Researcher: How does a binder grip the face of a beta sheet, where greasy side chains lie beside charged ones that are costly to bury? That is the problem posed by this bacterial DUF503 domain-containing protein.

Target: MMIGLLEIDLFSEQFHSLKEKRRLLSSLKERLKHKFNIAVVESAYQDLWQQAQLSVVSLGPNRSILENTFKQIEDFIFLNYALQISKINIRYF

Starting minibinder: MTVKERVRRQLRIVREIAHDARYPHLDILDRALDRAERELDRLSDETAEDVLDLAMVALGRQIQAAAQGREVSREAMEEFERQVNEKIDAA

Structure prediction before any mutation:
């Protein structure tokens, strides 16, 4: 069994308040947890309107499975939210 | 970013995930991670990485148990804390 940590930096020009950002991120986090067997939090930029970082932890049998899960998460964000992914960092344990 | 800076940040992420998910026995997790953070600067980079590995394994067990509708036991979390303390004590 292997653990992956995915850190995703997100940007959106469309946020006009912290409340709007928090509502969208709450929706995104809940949908990710529902669709994938993962844990997720907002891990940086909590006080900025247009930026966010999510940290995702997933457990899987090997690196290839975790890479696929993280790719699917990235695709899910791209397809369902008006967010730009500005940086991705992945570490395996 | 130095190894220590990265380890400190990633230990914080472990804590934040566990608290957000409300996993059982957060008192034990917090106690172990509080000590790790206090000691971090005097530890070698290798020992700091080992402590992070232990924390991530413990988090992974919490995630797996929750997905199965189970809770990680207090005894399992105490074993995690003992392992962290042994790494720090040996440094």
């Amino acid at each position: 069994m292997m653990i992956g940590l995915l850190e995703i930096d997100l940007f959106s020009e469309q946020f006009h308040s912290l409340k709007e950002k928090r509502r969208l991120l709450s929706s995104l986090k809940e949908r990710l947890k529902h669709k994938f067997n993962i844990a997720v939090v907002e891990s940086a930029y909590q006080d900025l309107w247009q930026q966010a970082q999510l940290s995702v932890v997933s457990l899987g049998p090997n690196r290839s499975i975790l890479e696929n899960t993280f790719k699917q998460i990235e695709d899910f964000i791209f397809l369902n939210y008006a967010l730009q992914i500005s940086k991705i960092n992945i570490r395996y344990f | 970013m130095t190894v220590k800076e990265r380890v400190r940040r990633q230990l914080r992420i472990v804590r934040e995930i566990a608290h957000d998910a409300r996993y059982p026995h957060l008192d034990i997790l917090d106690r172990a991670l509080d000590r790790a953070e206090r000691e971090l600067d005097r530890l070698s980079d290798e020992t700091a990485e080992d402590v992070l590995d232990l924390a991530m394994v413990a988090l992974g067990r919490q995630i797996q148990a929750a997905a199965q509708g189970r809770e990680v036991s207090r005894e399992a979390m105490e074993e995690f804390e003992r392992q962290v303390n042994e790494k720090i004590d040996a440094a």

Modeller: The binder lays its first and third helices across those strands. Every structure and binding effect we discuss is computed, not measured.

Researcher: Binder Gln64, in helix 3, rests against target Leu59. Would a Q64L variant beat the starting design, our template?

Modeller: Probably not; it is predicted to fall short. Leu64 only grazes target Leu59, although binder Ile63 now reaches it. Leucine's branched shape may fit less well than glutamine's.

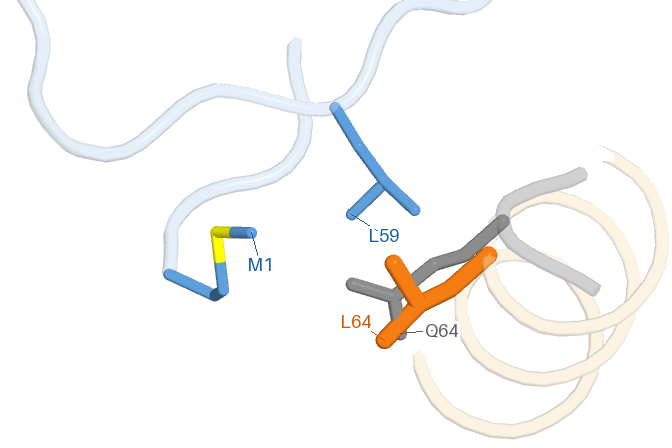
Q64L beside target Met1 and Leu59, with the old side chain gray, the new one orange and target residues blue. Dashes in these pictures mark polar contacts in a single prediction; the text counts only contacts that most of the models share.

Researcher: Suppose we introduce R6Q, I13D and D20A in helix 1. Arg6 lies near target Arg91, Ile13 touches target Ser43 and Ser55, and Asp20 meets target Val41. What happens?

Modeller: Predicted binding drops sharply, and no reliable pose emerges. Burying aspartate near target Glu7 could be costly, but this round cannot separate the changes.

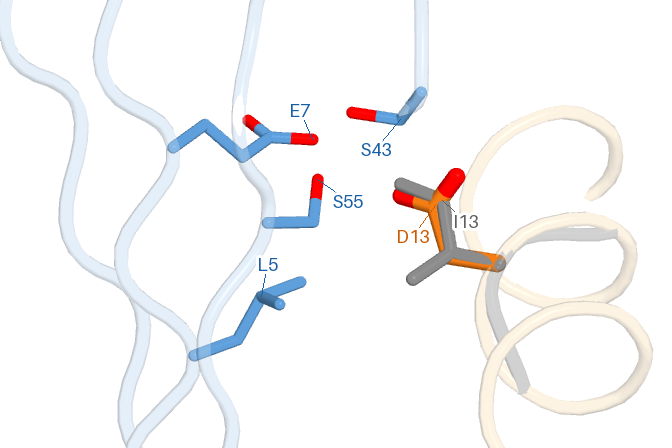
I13D overlaid on the template's pose, near target Leu5, Glu7, Ser43 and Ser55.

Researcher: Binder Leu52, in helix 3, sits against target Phe93. If we make L52W, do we lose affinity?

Modeller: Yes, predicted affinity falls steeply. Trp52 touches target Arg91 and Phe93, and other contacts appear, but binder Gln10 and Met56 leave target Leu5, and Ile13 leaves target Ser55. The bulky ring probably shifts how both helices sit.

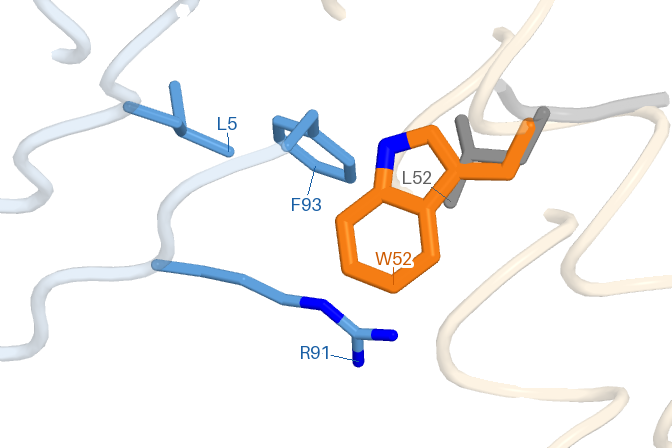
L52W with target Leu5, Arg91 and Phe93.

Researcher: Binder Arg9, in helix 1, forms a salt bridge with target Glu7. How do you rate R9S?

Modeller: Highly beneficial, by prediction, so it becomes the template. Ser9 makes no lasting contact, but binder Arg6, Ile13 and Ile63 gain packing against target Arg91, Glu7 and Leu59 respectively, while Gln64 loses target Leu59. Removing the long arginine may let the helices settle, outweighing the salt bridge.

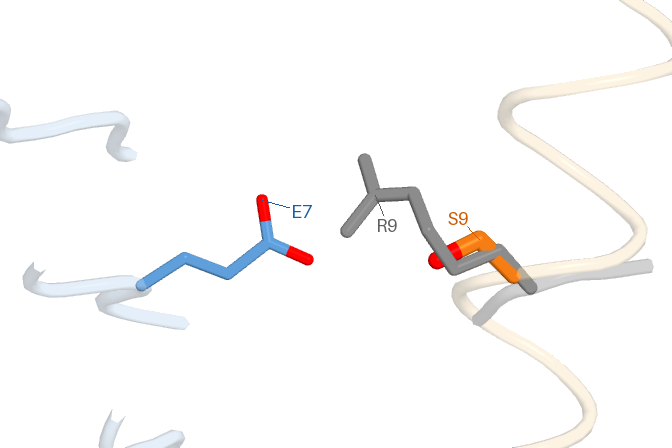
R9S beside target Glu7.

Researcher: Binder Asp20 leans on target Val41. Is binding gained or reduced with D20E?

Modeller: Greatly reduced, in the prediction. Glu20 keeps that contact and adds a salt bridge to target Lys29, while binder Ile13 loses target Glu7. Accommodating the longer side chain may displace helix 1.

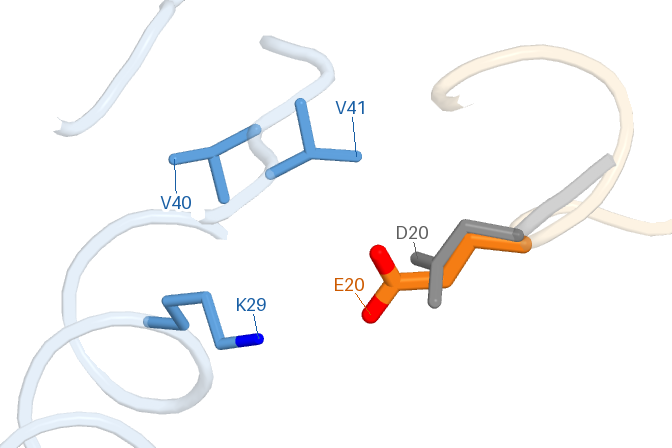
D20E with target Lys29, Val40 and Val41.

Researcher: Take I13A, L59F and G60F. Ile13 touches target Glu7 and Ser55; in helix 3, binder Leu59 meets target Val57, and Gly60 skims target Ile3 and Leu59. Would this beat the template?

Modeller: Probably not; it is expected to fall far short. The binder has no dependable placement. Hollowing out one contact while adding two rings could spoil the fit, though no single change can be blamed.

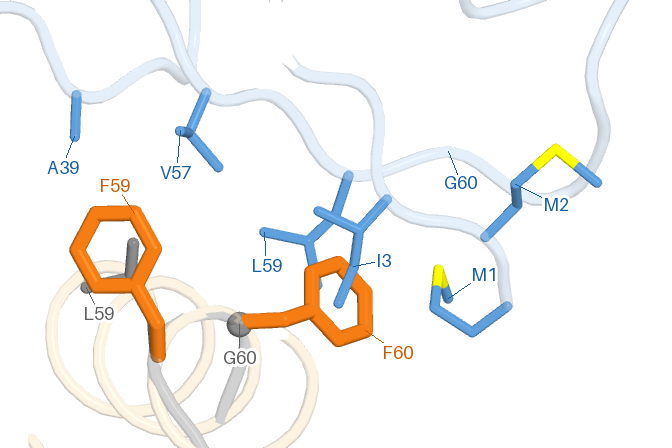
G60F and L59F overlaid on the template's pose, near target Ile3, Ala39, Val57 and Leu59.

Researcher: What happens if we introduce G60R alone, where the glycine lies just within reach of target Ile3 and Leu59?

Modeller: Computed binding decreases markedly. Arg60 contacts target Leu59, and some packing appears elsewhere, but binder Ile63 loses target Ala39 and Val57, and Arg12 loses its hydrogen bond to target Ser43's backbone. Glycine probably allows a close approach that large side chains obstruct.

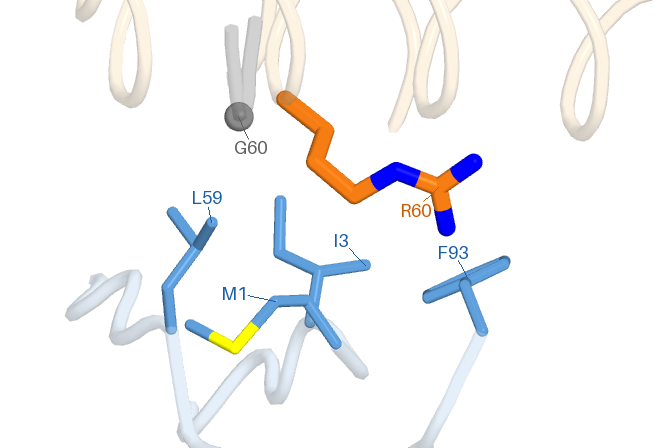
G60R among target Met1, Ile3, Leu59 and Phe93.

Researcher: If we make L52I, replacing the leucine against target Phe93 with its isomer, do we lose affinity?

Modeller: Yes, a large loss is predicted. Ile52 still meets that ring, while binder Ile13 loses target Glu7. Branching nearer the backbone may suit this helix poorly, but the contacts hardly explain so large a drop.

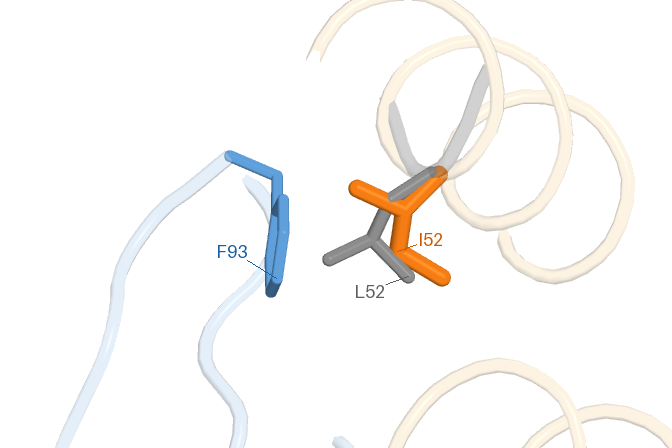
L52I beside target Phe93.

Researcher: Rate I13Y, which replaces the isoleucine resting on target Glu7 and Ser55.

Modeller: Very harmful to predicted binding. No convincing bound arrangement appears, suggesting that tyrosine's ring is too large for the space between helix and sheet.

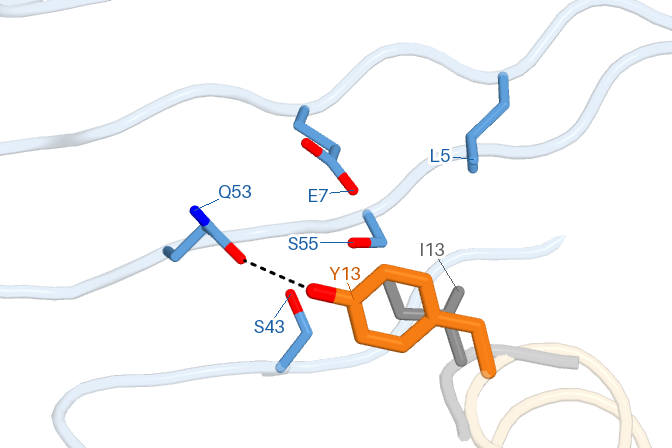
I13Y overlaid on the template's pose, near target Leu5, Glu7, Ser43 and Ser55.

Researcher: Consider E16L, I63F and A91D. Glu16, in helix 1, brushes target Val41, Glu42 and Ser43; Ile63 touches target Ala39, Val57 and Leu59; the binder's terminal Ala91 has no steady partner. Is binding gained or reduced?

Modeller: Gained, by prediction, and all three enter the template. Leu16 meets target Ser43, Phe63 spreads over target Asn37, Ile38, Ala39 and Leu59, and Asp91 stays free. Binder Gln10 gains a hydrogen bond to target Glu7, and Gln64 regains target Leu59. Broader nonpolar coverage may help, though the credit cannot be divided.

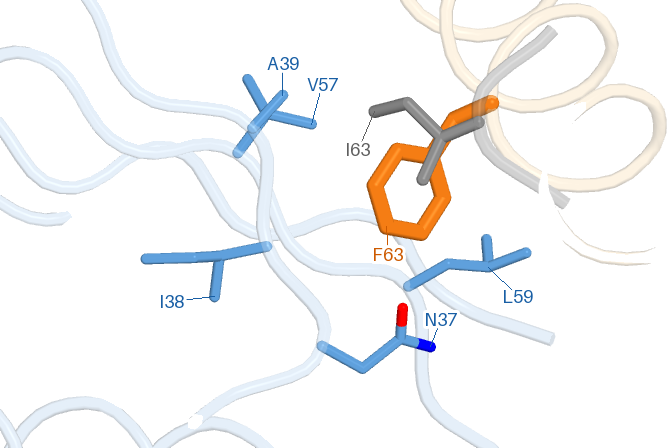
I63F with target Asn37, Ile38, Ala39, Val57 and Leu59.

Researcher: Would D20Q, removing the charge beside target Val41, beat this new template?

Modeller: Probably not; its modelled binding is far weaker. Gln20 keeps target Val41 and hydrogen-bonds to target Val40's backbone, so the contacts don't explain the loss. Glutamate and glutamine are both longer than aspartate, which hints that length matters.

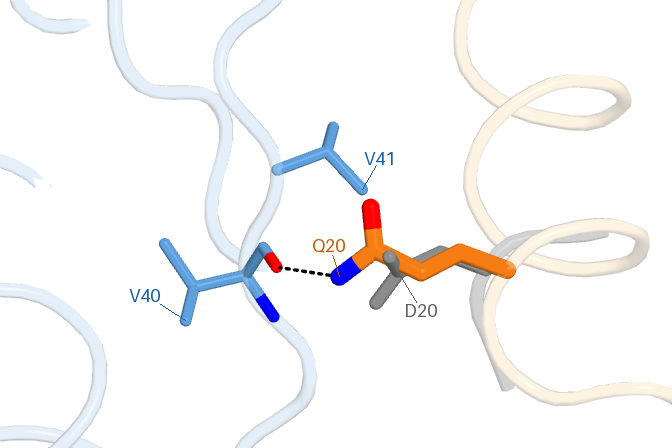
D20Q beside target Val40 and Val41.

Researcher: Suppose L52V shortens the side chain touching target Phe93. What happens to binding?

Modeller: It is predicted to decrease greatly. Val52 holds no stable contact, and binder Gln10 loses its hydrogen bond to target Glu7. Taken with tryptophan and isoleucine, this suggests that both leucine's reach and its shape count.

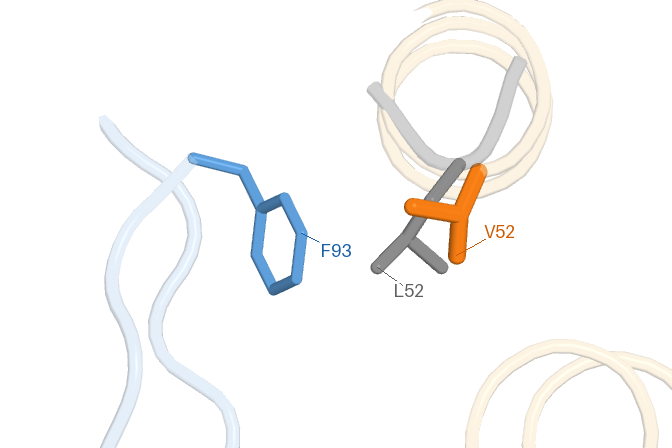
L52V beside target Phe93.

Researcher: Binder Ile13 still lies against target Glu7 and Ser55. Does I13M cost affinity?

Modeller: Yes, computed affinity falls a long way. Met13 keeps target Ser55 and trades Glu7 for Leu5. Being hydrophobic is apparently insufficient; flexible methionine may fill the space less snugly than compact isoleucine.

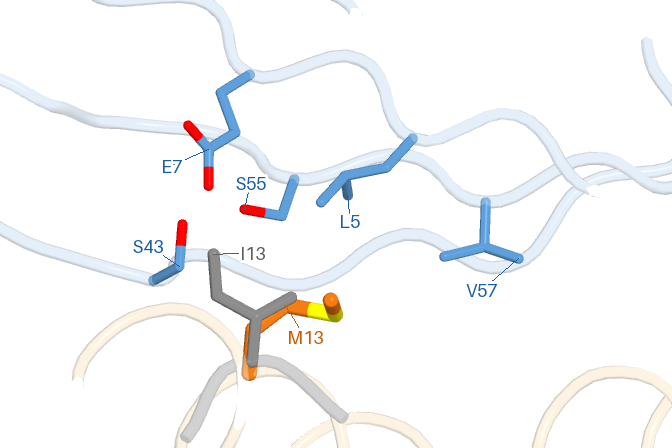
I13M among target Leu5, Glu7, Ser43, Ser55 and Val57.

Researcher: Binder Asp53, in helix 3, makes glancing contact with target Phe93. How does D53R rate?

Modeller: Beneficial in the prediction, and it joins the template. Arg53 lies against that phenylalanine, and binder Met56 gains target Ile3. Arginine suits aromatic rings, and its charge may also suit the target's chain end there better than aspartate's.

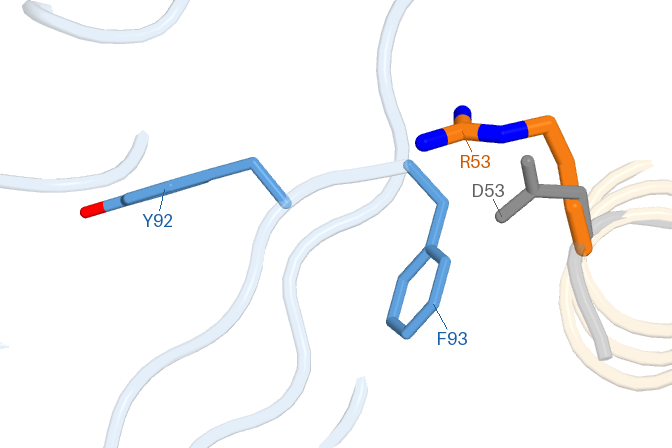
D53R with target Tyr92 and Phe93.

Researcher: Binder Phe63 covers target Asn37, Ile38, Ala39 and Leu59. Is binding gained or reduced with F63H?

Modeller: Neither; it is predicted to be about the same, so the template keeps phenylalanine. His63 hydrogen-bonds to target Asn37's backbone and side chain, keeping Ile38 and Ala39 but losing Leu59. Binder Val57 replaces Met56 against target Ile3. The polar bonds may offset lost packing.

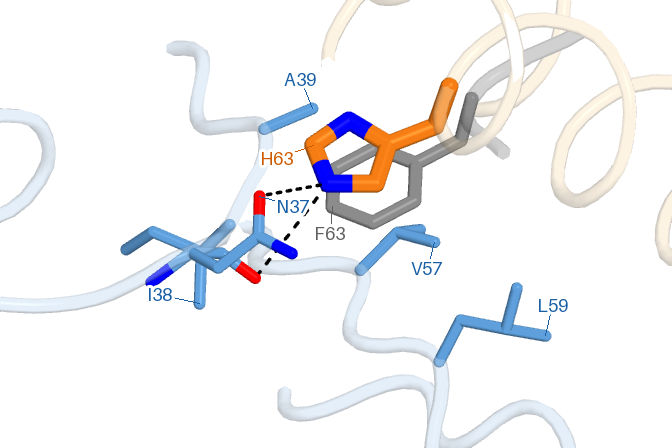
F63H with target Asn37, Ile38, Ala39, Val57 and Leu59.

Researcher: Take Q10N, R53I and G60F. Gln10, in helix 1, touches target Leu5 and hydrogen-bonds to target Glu7 and Arg91; Arg53 meets target Phe93; Gly60 grazes target Ile3 and Leu59. Would this beat the template?

Modeller: Probably not; predicted binding is much poorer, with no trustworthy pose. Asparagine may be too short for those bonds, and phenylalanine may crowd the sheet, but their effects are entangled with R53I.

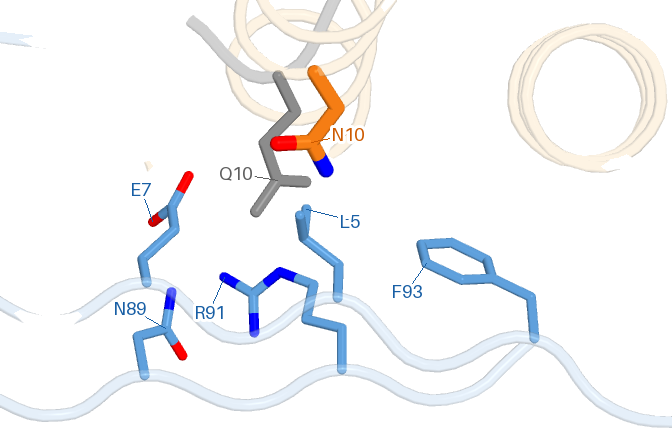
Q10N near target Leu5, Glu7, Asn89, Arg91 and Phe93.

Researcher: What happens with I13R, L16R and I17Y in helix 1? Ile13 contacts target Glu7, Ser43 and Ser55, Leu16 meets target Ser43, and Ile17 rests on target Val41 and Val57.

Modeller: Expected binding decreases sharply, and the binder's position becomes uncertain. Two long, charged side chains and a ring probably overfill this face, though the round isolates none of them.

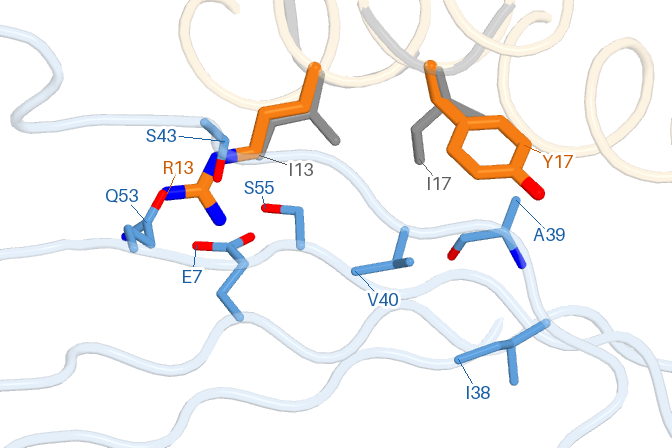
I13R and I17Y overlaid on the template's pose, near target Glu7, Ala39, Val40, Ser43 and Ser55.

Researcher: Which design comes out best overall?

Modeller: The one carrying R9S, E16L, D53R, I63F and A91D. It is predicted to bind far better than the start, with a confidently modelled interface.

Its sequence: MTVKERVRSQLRIVRLIAHDARYPHLDILDRALDRAERELDRLSDETAEDVLRLAMVALGRQFQAAAQGREVSREAMEEFERQVNEKIDAD

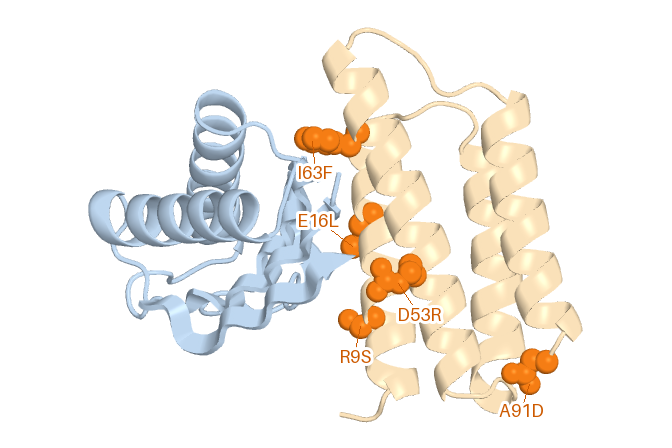
The final complex, with the target pale blue, the binder pale orange and side chains that differ from the start as orange spheres.

Researcher: So what does this target want from a binder?

Modeller: The predictions favor closely fitted nonpolar side chains. The clearest cases are binder Ile13, over target Glu7, Ser43 and Ser55, and binder Leu52, against target Phe93, where even conservative changes fare badly. Binder Ile17, Met56 and Leu59 cover target Val41, Val57, Ile3 and Phe93, though none is changed alone.

They also favor small residues at binder positions 9 and 60, aspartate at 20 and arginine at 53. Leucine at 16 and a ring at 63 are supported as part of a combination, with histidine matching phenylalanine. Binder Gln10, Arg12 and Glu49 supply polar links to target Glu7, Ser43 and Arg91.

The predictions discourage added bulk at 13, 52 or 60, shortening 52 and lengthening 20. On this sheet, an extra salt bridge or hydrogen bond appears to count for less than how well both helices sit.